The target is a sporulation initiation factor Spo0A C-terminal domain-containing protein from Bacillota.

Target sequence, whose residues carry no prefix: MRQMVEKELLLLGAPTGRLGYAQMACAIELILSESQILSTTRVLYPKVAKICGTKPARIERNVREEIRAIWDYGNQARLDTMFYNRDKYPPGNKEFLYTVAKHLEQALSV

Starting antibody Fv, with heavy (H:) and light (L:) chains each numbered sequentially: VH: QITLKESGPTLVKPTQTLTLTCTFSGFSLAFSIINVSWIRQPPGKALEWLALIDASDNEVNNPSLKSRLTVTKDTSKNQVVLTMTNMDPVDTATYYCARASFLGFFLLWGQGTLVTVSS VL: DIQMTQSPSSLSTSVGDRVTITCRASQGIDNMLAWYQQKPGKAPKLLIYEASTLQSGVASRFSGSGSGTDFTFTISSLQPEDVATYFCQQSWELPTTFGQGTKLEIK

The two are predicted to dock like this:
């Protein structure tokens, strides 16, 4: 599971040297693997924080910064396949994480 | 192609414990993405969600059936097992296992198995 | 728990007619609603998820709309093979819950 999530993040151009890379990979893995995260990011960030040994607010910030890096400097062509009518600004954390999760789940259904 | 099939007894006496097995084909449960639910349908009635086991092996049960339900995963046999204690005639239903998306919509269902609870 | 109230409970209509089924949630569920088709003796089949998104391989005559508490399922032109019972399902919270179903028949 984690390897599949990380492969997609690398294809998107996610910088691997930031804390947000591993934290975002963990977040997407949890969304895909745990049923009780579906309805709110309020559950997600505390769980990622516990796994990573940090605070939920740091997870939110680090993930937002990782998404910004992908949006600004990542694989633009691949982003266009996932996000229609892309804005200059990145989507919110929830929208980004869930869009990547949907993409991965669809790939596994085949 | 992923498929699911339920197996177990079709007749159970009141107070007995029901054990149903969901067997997956075309996919390994050792892959950590599968969310599996048990759902039942009494004859002529609405579907009722019973329980799930997610890819992280977390079990969640319907509170209305509190403590009667256990769901386990056996990755070596590619199976998910439902155990339901203290069966009663009102538990007579067709029992399904189903694969859910991460959003909780049921993408793939087994054929179902009718379980009759009678003396 | 969220109760899903479905209407009508049964419907009899002609091939080619437009069919409308409604589902109401007892509290807001955003777009976390699915529609299923179930034929006698068979498991449900997912038709629509996230209120309006058509599942892959499902005919375009099926559609869904709504958000919040009120949802509508439509068959634009009824076909003979559409005889079935149709259910809504909320996935906003556990326990996930289903409507009682609408039995659709052809006159």
């Amino acid at each position: 599971m984690r390897q599949m999530v990380e492969k997609e993040l690398l294809l998107l151009g996610a910088p691997t040297g930031r804390l947000g890379y591993a934290q975002m990979a963990c977040a997407i893995e949890l969304i895909l693997s745990e049923s009780q995260i579906l309805s709110t990011t309020r559950v997600l960030y505390p769980k990622v924080a516990k796994i990573c040994g940090t605070k939920p607010a740091r997870i939110e910030r680090n993930v937002r910064e990782e998404i910004r890096a992908i949006w600004d400097y990542g694989n633009q062509a691949r982003l266009d396949t996932m996000f229609y009518n892309r804005d200059k600004y990145p989507p919110g954390n929830k929208e980004f994480l869930y869009t990547v999760a949907k993409h991965l789940e669809q790939a596994l259904s085949v | 192609q992923i498929t699911l099939k339920e197996s177990g007894p079709t007749l159970v006496k009141p107070t007995q414990t029901l054990t149903l097995t969901c067997t997956f084909s075309g996919f390994s449960l050792a892959f950590s993405i599968i969310n599996v639910s048990w759902i039942r349908q009494p004859p002529g009635k609405a579907l009722e969600w019973l329980a799930l086991i997610d890819a992280s092996d977390n079990e969640v049960n319907n509170p209305s059936l509190k403590s009667r339900l256990t769901v386990t995963k056996d990755t070596s046999k590619n199976q998910v097992v439902l155990t339901m204690t203290n069966m009663d005639p009102v538990d007579t239903a067709t029992y399904y296992c189903a694969r859910a998306s991460f959003l909780g919509f049921f993408l793939l269902w087994g054929q179902g198995t009718l379980v009759t609870v009678s003396s | 728990d969220i109760q899903m109230t479905q209407s009508p409970s049964s419907l009899s209509t002609s091939v080619g007619d437009r069919v409308t089924i409604t589902c109401r949630a007892s509290q807001g569920i955003d777009n976390m609603l699915a529609w299923y088709q179930q034929k006698p003796g068979k498991a449900p089949k997912l038709l629509i998820y996230e209120a309006s998104t058509l599942q892959s391989g499902v005919a375009s005559r099926f559609s869904g709309s709504g958000s919040g508490t009120d949802f509508t399922f439509t068959i634009s032109s009824l076909q003979p093979e559409d005889v079935a019972t149709y259910f809504c399902q909320q996935s906003w919270e556990l326990p996930t819950t289903f409507g009682q179903g609408t039995k659709l028949e052809i006159k």

All structures and binding effects here are computed, not measured.

For the first step, consider aspartate in place of H:Ser56 and tyrosine in place of H:Phe102. The serine hydrogen-bonds to the target's Ser33 and Glu34, while the phenylalanine, in CDR-H3, nestles among the helical residues Ile31, Leu32, Tyr98, Ala101, Lys102 and Glu105. Relative to the start, predicted affinity is sharply lowered. The model finds no reliable binding mode. A negative charge beside Glu34 or a buried hydroxyl could be responsible, and the start remains the running best.

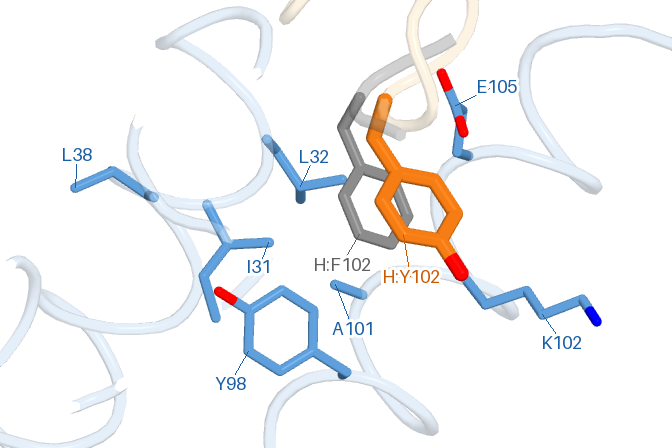
Tyrosine (orange) in place of H:Phe102 (gray), with target residues in blue, including Ile31, Leu32 and Tyr98. Throughout, dashed lines are the polar contacts of just the one model drawn; the discussion ignores those that don't recur across predictions.

The next step puts valine in place of H:Phe102, changing only the occupant of that pocket. In silico, affinity declines steeply. No dependable complex emerges, but valine is probably too short to fill the space the ring occupies.

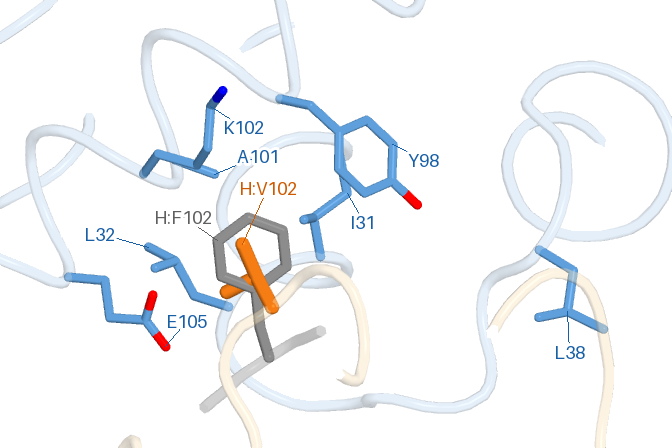
Valine in place of H:Phe102, with Ile31, Leu32, Tyr98 and Ala101.

Lysine in place of H:Ser101 alters a neighboring residue that only grazes Glu105. Per the model, this probably impairs recognition severely. The antibody cannot be placed with confidence. Although Glu105 offers an opposite charge, a long side chain may not fit here.

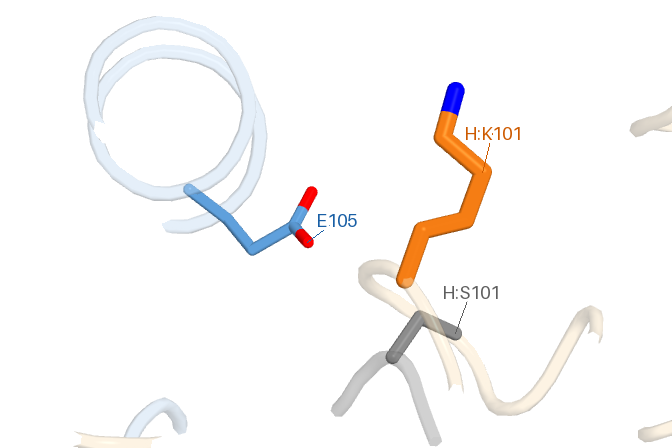
Lysine in place of H:Ser101, with Glu105.

Consider tyrosine in place of H:Leu103, which rests against Tyr98. Relative to the running best, predicted affinity is greatly lowered. The modelled complex is again uncertain, so crowding by the larger, stiffer ring is only a guess.

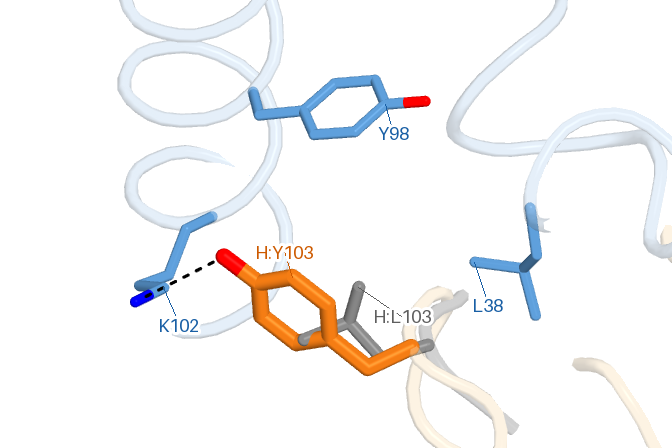
Tyrosine in place of H:Leu103, with Leu38, Tyr98 and Lys102.

The following step pairs glycine in place of H:Ser32 with tyrosine in place of L:Leu94. The old residues merely brush Met1 and Gln36, respectively. In silico, affinity improves, and this variant becomes the running best. L:Tyr94 hydrogen-bonds to Ser35 and lies against Ile37, while H:Gly32 makes little contact. Elsewhere, H:Phe27 meets Leu108, H:Phe31 meets Met1, and H:Arg99 bonds to the Glu105 backbone. Glycine may let CDR-H1 settle closer while tyrosine reaches the target's loop, but neither can be credited alone.

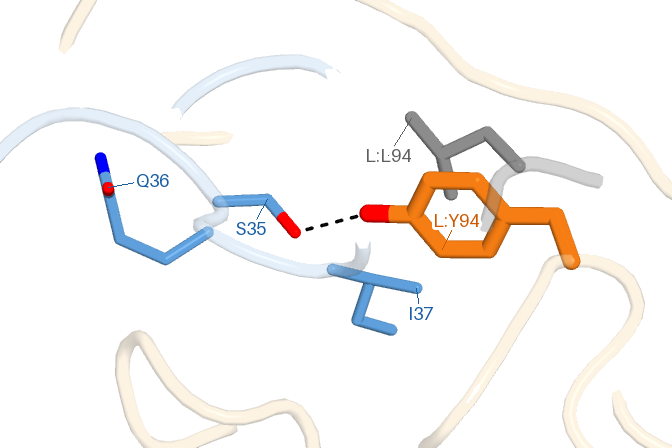
Tyrosine in place of L:Leu94, with Ser35, Gln36 and Ile37.

Next comes proline in place of H:Gly104, which lightly touches Ile37. The model suggests that recognition is badly impaired. Proline makes no lasting contact, and H:Phe102 loses the packing and backbone hydrogen bond it has with Gln36 in the running best. CDR-H3 probably needs a backbone shape that proline cannot adopt.

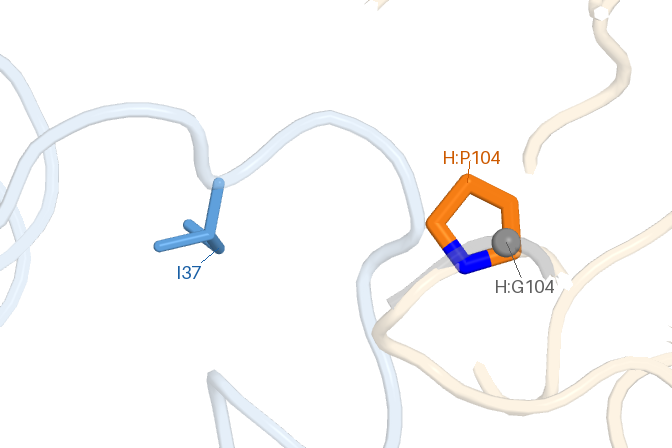
Proline in place of H:Gly104, with Ile37.

Consider phenylalanine in place of H:Ser56, a CDR-H2 residue now hydrogen-bonded to both the backbone and side chain of Ser33. Predicted affinity is lowered. The ring lies against Leu30, Ser33 and Glu34, but those hydrogen bonds vanish. Added bulk seems a poor trade for them on this polar edge.

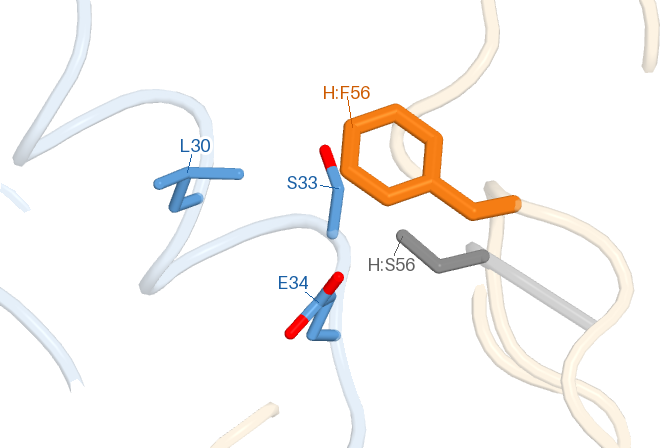
Phenylalanine in place of H:Ser56, with Leu30, Ser33 and Glu34.

Histidine in place of H:Asn35 changes a CDR-H1 residue that skims the target from Leu32 to Ser35. Computed affinity improves over the running best, and the mutation is kept. Histidine hydrogen-bonds to the Leu32 backbone and fits against Ser33 and Glu34, though H:Ile33 lets go of Met1 and Met4. The imidazole likely bridges a gap at the end of the target helix that asparagine leaves open.

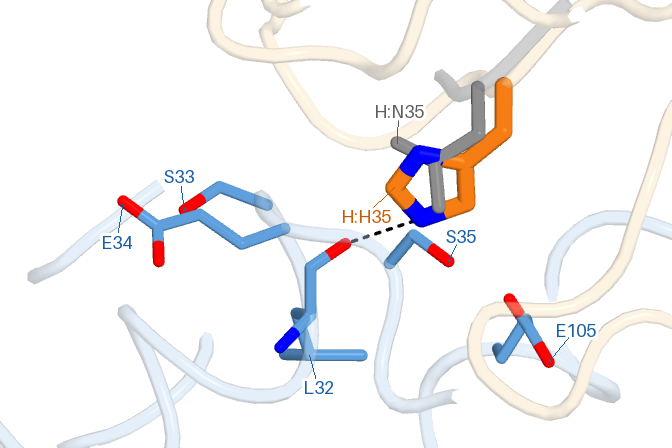
Histidine in place of H:Asn35, with Leu32, Ser33, Glu34 and Ser35.

The next mutation is alanine in place of H:Arg99, which hydrogen-bonds to Ser109 and the Glu105 backbone. Per the model, it probably impairs recognition. Alanine has no stable contact and the antibody shifts, parting H:Ile2 and H:Phe27 from Leu108. Arginine's long reach apparently helps hold the binder against this helix.

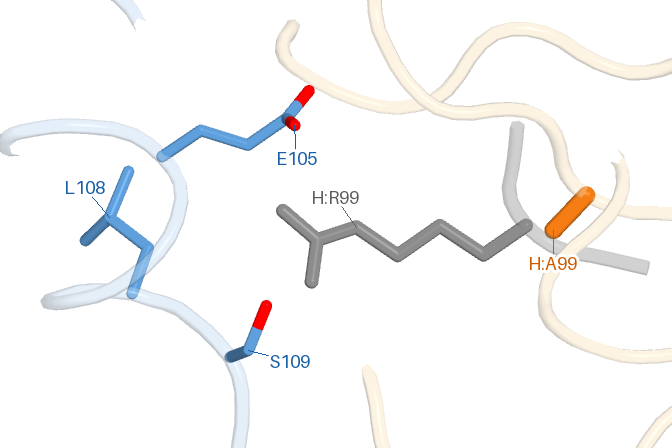
Alanine in place of H:Arg99, with Glu105, Leu108 and Ser109.

Consider methionine in place of H:Gly32 together with glutamine in place of L:Glu50. The glycine has only glancing contact with Met1, Leu32 and Ser33, whereas the glutamate forms a salt bridge with Lys102. Modelled affinity is lowered. L:Gln50 retains just a hydrogen bond to Lys102, and in a shifted complex H:Met32 touches Leu108 while H:Ile2 and H:Phe27 lose it. The missing charge, the methionine's bulk or both may be at fault.

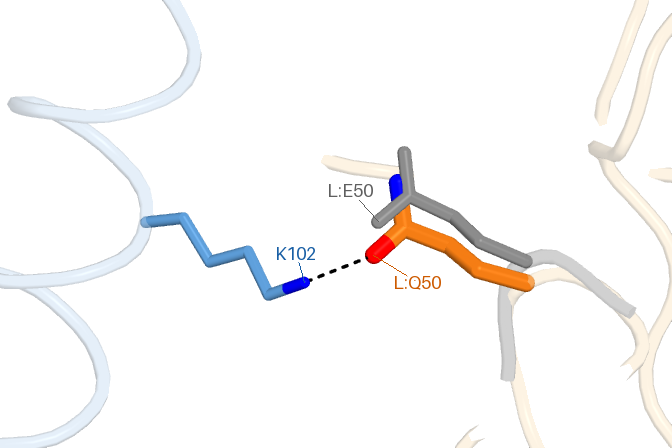
Glutamine in place of L:Glu50, with Lys102.

Another step puts alanine in place of L:Tyr94, the partner of Ser35 and Ile37. In silico, affinity is on par with the running best, which keeps its tyrosine. Alanine scarcely reaches Ile37, but H:Asp54 and H:Val60 pick up contact with Leu38. Either these compensate, or the tyrosine contributes less than its contacts suggest.

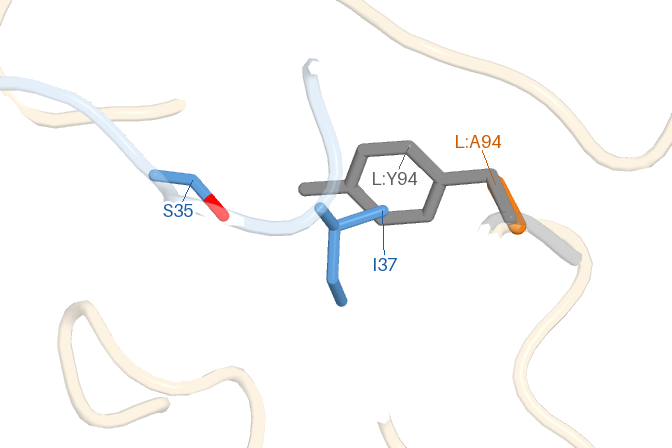
Alanine in place of L:Tyr94, with Ser35 and Ile37.

Isoleucine in place of H:Phe102 returns to the ring that sits between the helices and also engages Gln36. Recognition is predicted to suffer greatly. Isoleucine still touches Leu32, Ala101, Lys102 and Glu105, but misses Ile31, Gln36 and Tyr98. As with valine, being hydrophobic seems insufficient without the ring's length and flat shape.

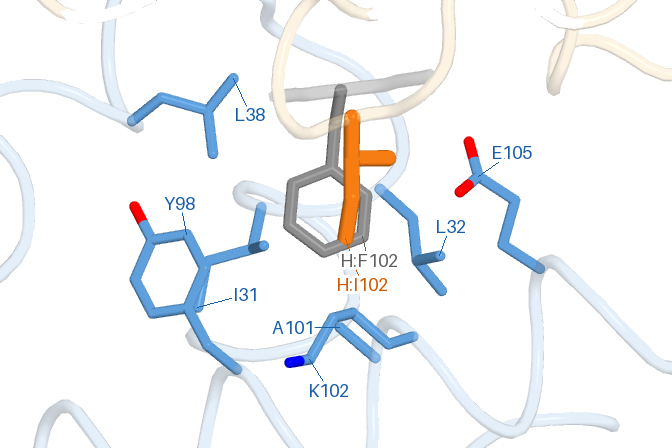
Isoleucine in place of H:Phe102, with Ile31, Leu32, Tyr98 and Ala101.

Consider asparagine in place of H:His35 and threonine in place of L:Tyr94. The histidine contacts Leu32 through Glu34, and the tyrosine Ser35 and Ile37. Relative to the running best, predicted affinity is lowered. Asparagine lacks the bond to the Leu32 backbone, and threonine finds no consistent partner. Since histidine alone helped earlier and alanine is tolerated at L:94, the heavy-chain mutation is the likelier cause.

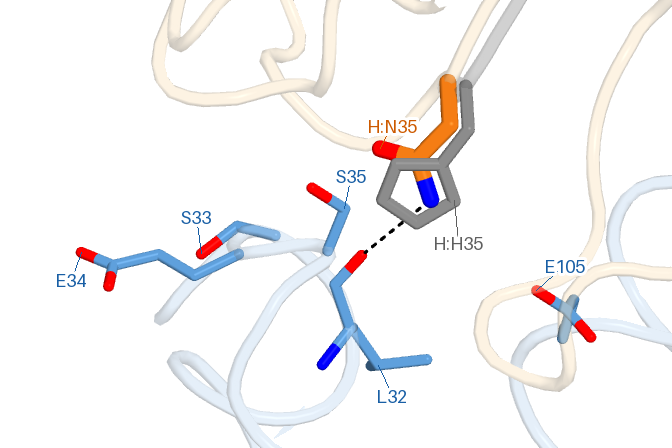
Asparagine in place of H:His35, with Leu32, Ser33, Glu34 and Ser35.

Tryptophan in place of H:Phe102 offers a larger aromatic group to the pocket lined by Ile31, Leu32 and Tyr98. Per the model, recognition is probably much impaired. Tryptophan preserves the backbone bonds to Gln36 and Glu105 but loses Leu32 and Lys102, and H:Leu103 comes away from Tyr98. The indole appears too large to sit as phenylalanine does.

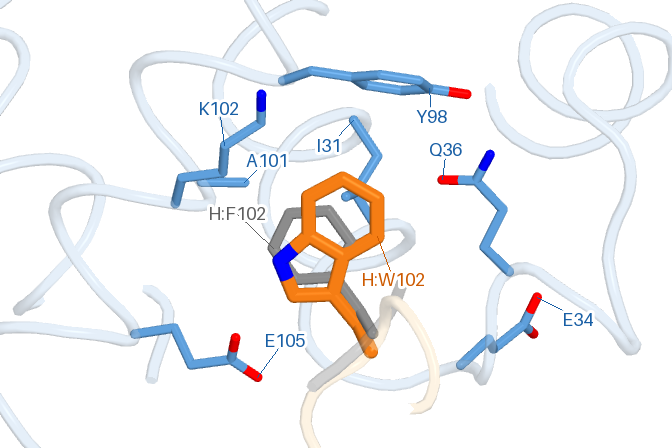
Tryptophan in place of H:Phe102, with Ile31, Gln36, Tyr98 and Glu105.

A light-chain step combines tryptophan in place of L:Tyr49, a framework residue just within reach of Gln106, with glutamine in place of L:Glu50, the salt-bridge partner of Lys102. Computed affinity is about level with the running best, and neither mutation is kept. Tryptophan leans on Lys102 and Gln106, while glutamine hydrogen-bonds to Lys102. Extra packing may offset the lost charge pair, or both effects may be small.

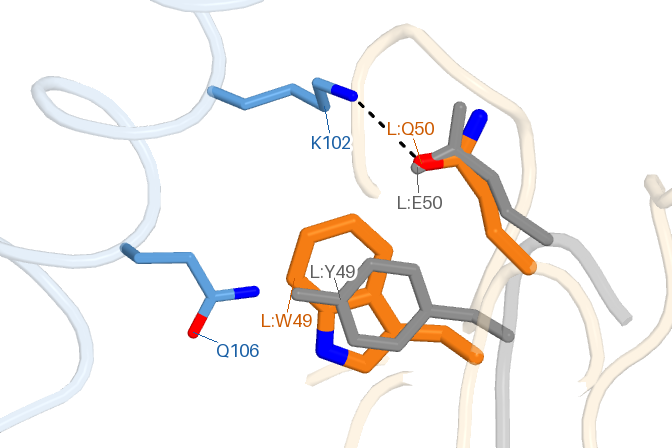
Tryptophan in place of L:Tyr49 and glutamine in place of L:Glu50, with Lys102 and Gln106.

Consider alanine in place of L:Ser91, which has marginal contact with Ile37. Predicted affinity is neither appreciably raised nor lowered, so serine stays. Alanine meets Ile37 just as faintly, suggesting that the hydroxyl matters little.

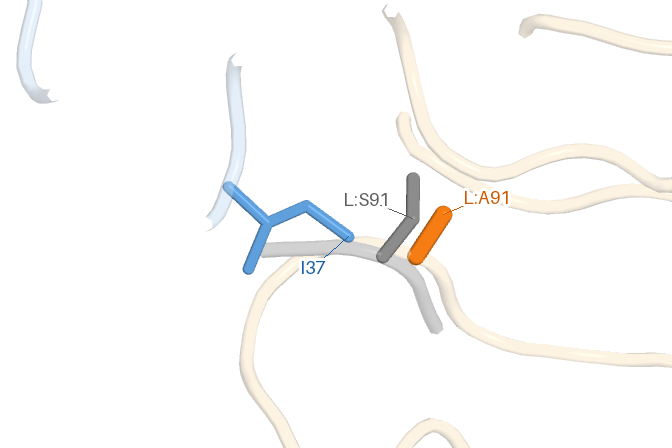
Alanine in place of L:Ser91, with Ile37.

Next are histidine in place of H:Ile33, which sits against Leu32 and Leu108, and aspartate in place of L:Glu50, which pairs with Lys102. In silico, affinity declines. Histidine leaves both leucines for Met1, and H:Ile2 and H:Phe27 also lose Leu108. Aspartate holds the salt bridge but not the accompanying packing. A polar ring plausibly suits the leucine patch poorly, though the shorter acid may share the blame.

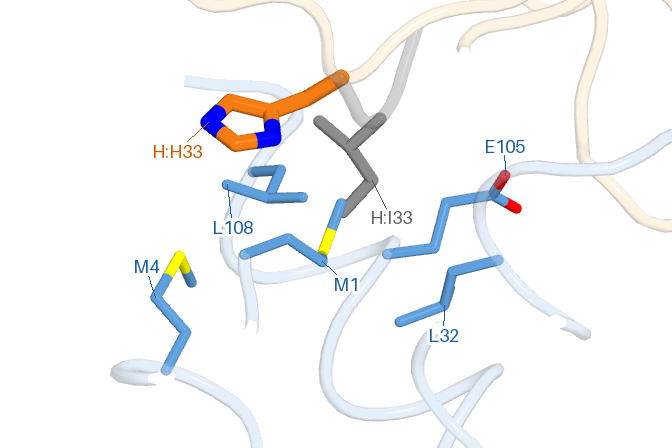
Histidine in place of H:Ile33, with Met1, Leu32 and Leu108.

Tyrosine in place of H:Val60 alters a CDR-H2 residue that has no persistent target contact in the running best. Per the model, it probably enhances recognition, and it is carried forward. Both H:Tyr60 and H:Asp54 now press against Ser35. The longer side chain likely reaches a part of the loop that valine cannot.

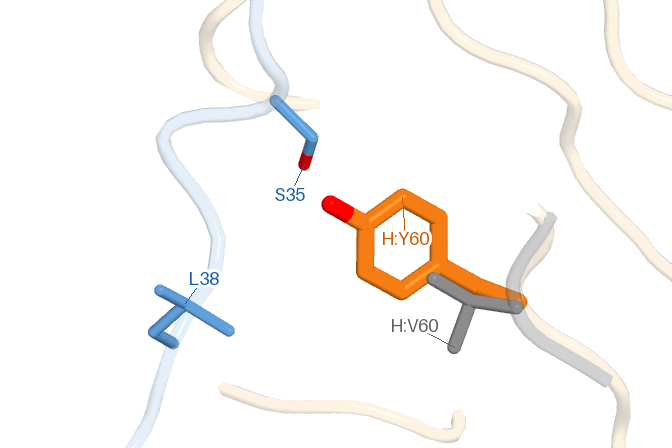
Tyrosine in place of H:Val60, with Ser35 and Leu38.

The best design overall carries H:Gly32, H:His35, H:Tyr60 and L:Tyr94. Its interface is modelled with confidence, and it is predicted to bind far better than the start.

Final sequence: VH: QITLKESGPTLVKPTQTLTLTCTFSGFSLAFGIIHVSWIRQPPGKALEWLALIDASDNEYNNPSLKSRLTVTKDTSKNQVVLTMTNMDPVDTATYYCARASFLGFFLLWGQGTLVTVSS VL: DIQMTQSPSSLSTSVGDRVTITCRASQGIDNMLAWYQQKPGKAPKLLIYEASTLQSGVASRFSGSGSGTDFTFTISSLQPEDVATYFCQQSWEYPTTFGQGTKLEIK

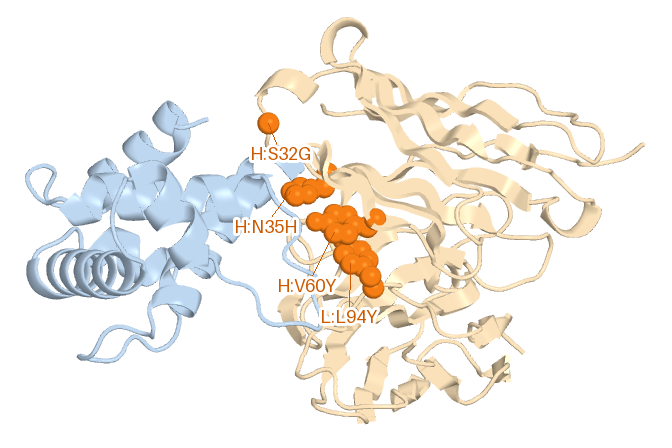
The final complex, with the target pale blue, the binder pale orange and the side chains that differ from the start as orange spheres.

Above all, the predictions favor phenylalanine at H:102, seated between the target helices that bear Leu32 and Tyr98. Valine, isoleucine and tryptophan each fare far worse, as does tyrosine in a paired mutation. Around this anchor, they favor arginine at H:99 to reach the Glu105 backbone, a small serine at H:101, leucine at H:103 against Tyr98, and a flexible glycine at H:104.

Along the target's stretch from Leu32 to Ile37, the model prefers hydrogen bonding and a close fit: histidine at H:35, serine at H:56 and tyrosine at H:60. Tyrosine at L:94 also fits, though alanine does about as well. Near Leu108, the favored design keeps hydrophobic H:Phe27 and H:Ile33 with glycine at H:32, and it sets glutamate at L:50 opposite Lys102, although the mutations in these areas were tested only in pairs.

The predictions argue against resizing the anchor, adding bulk or proline beside it, and trading hydrogen bonds to Ser33 for a large hydrophobic ring. Larger side chains look most useful outside CDR-H3, where the existing residue falls short of the target's loop.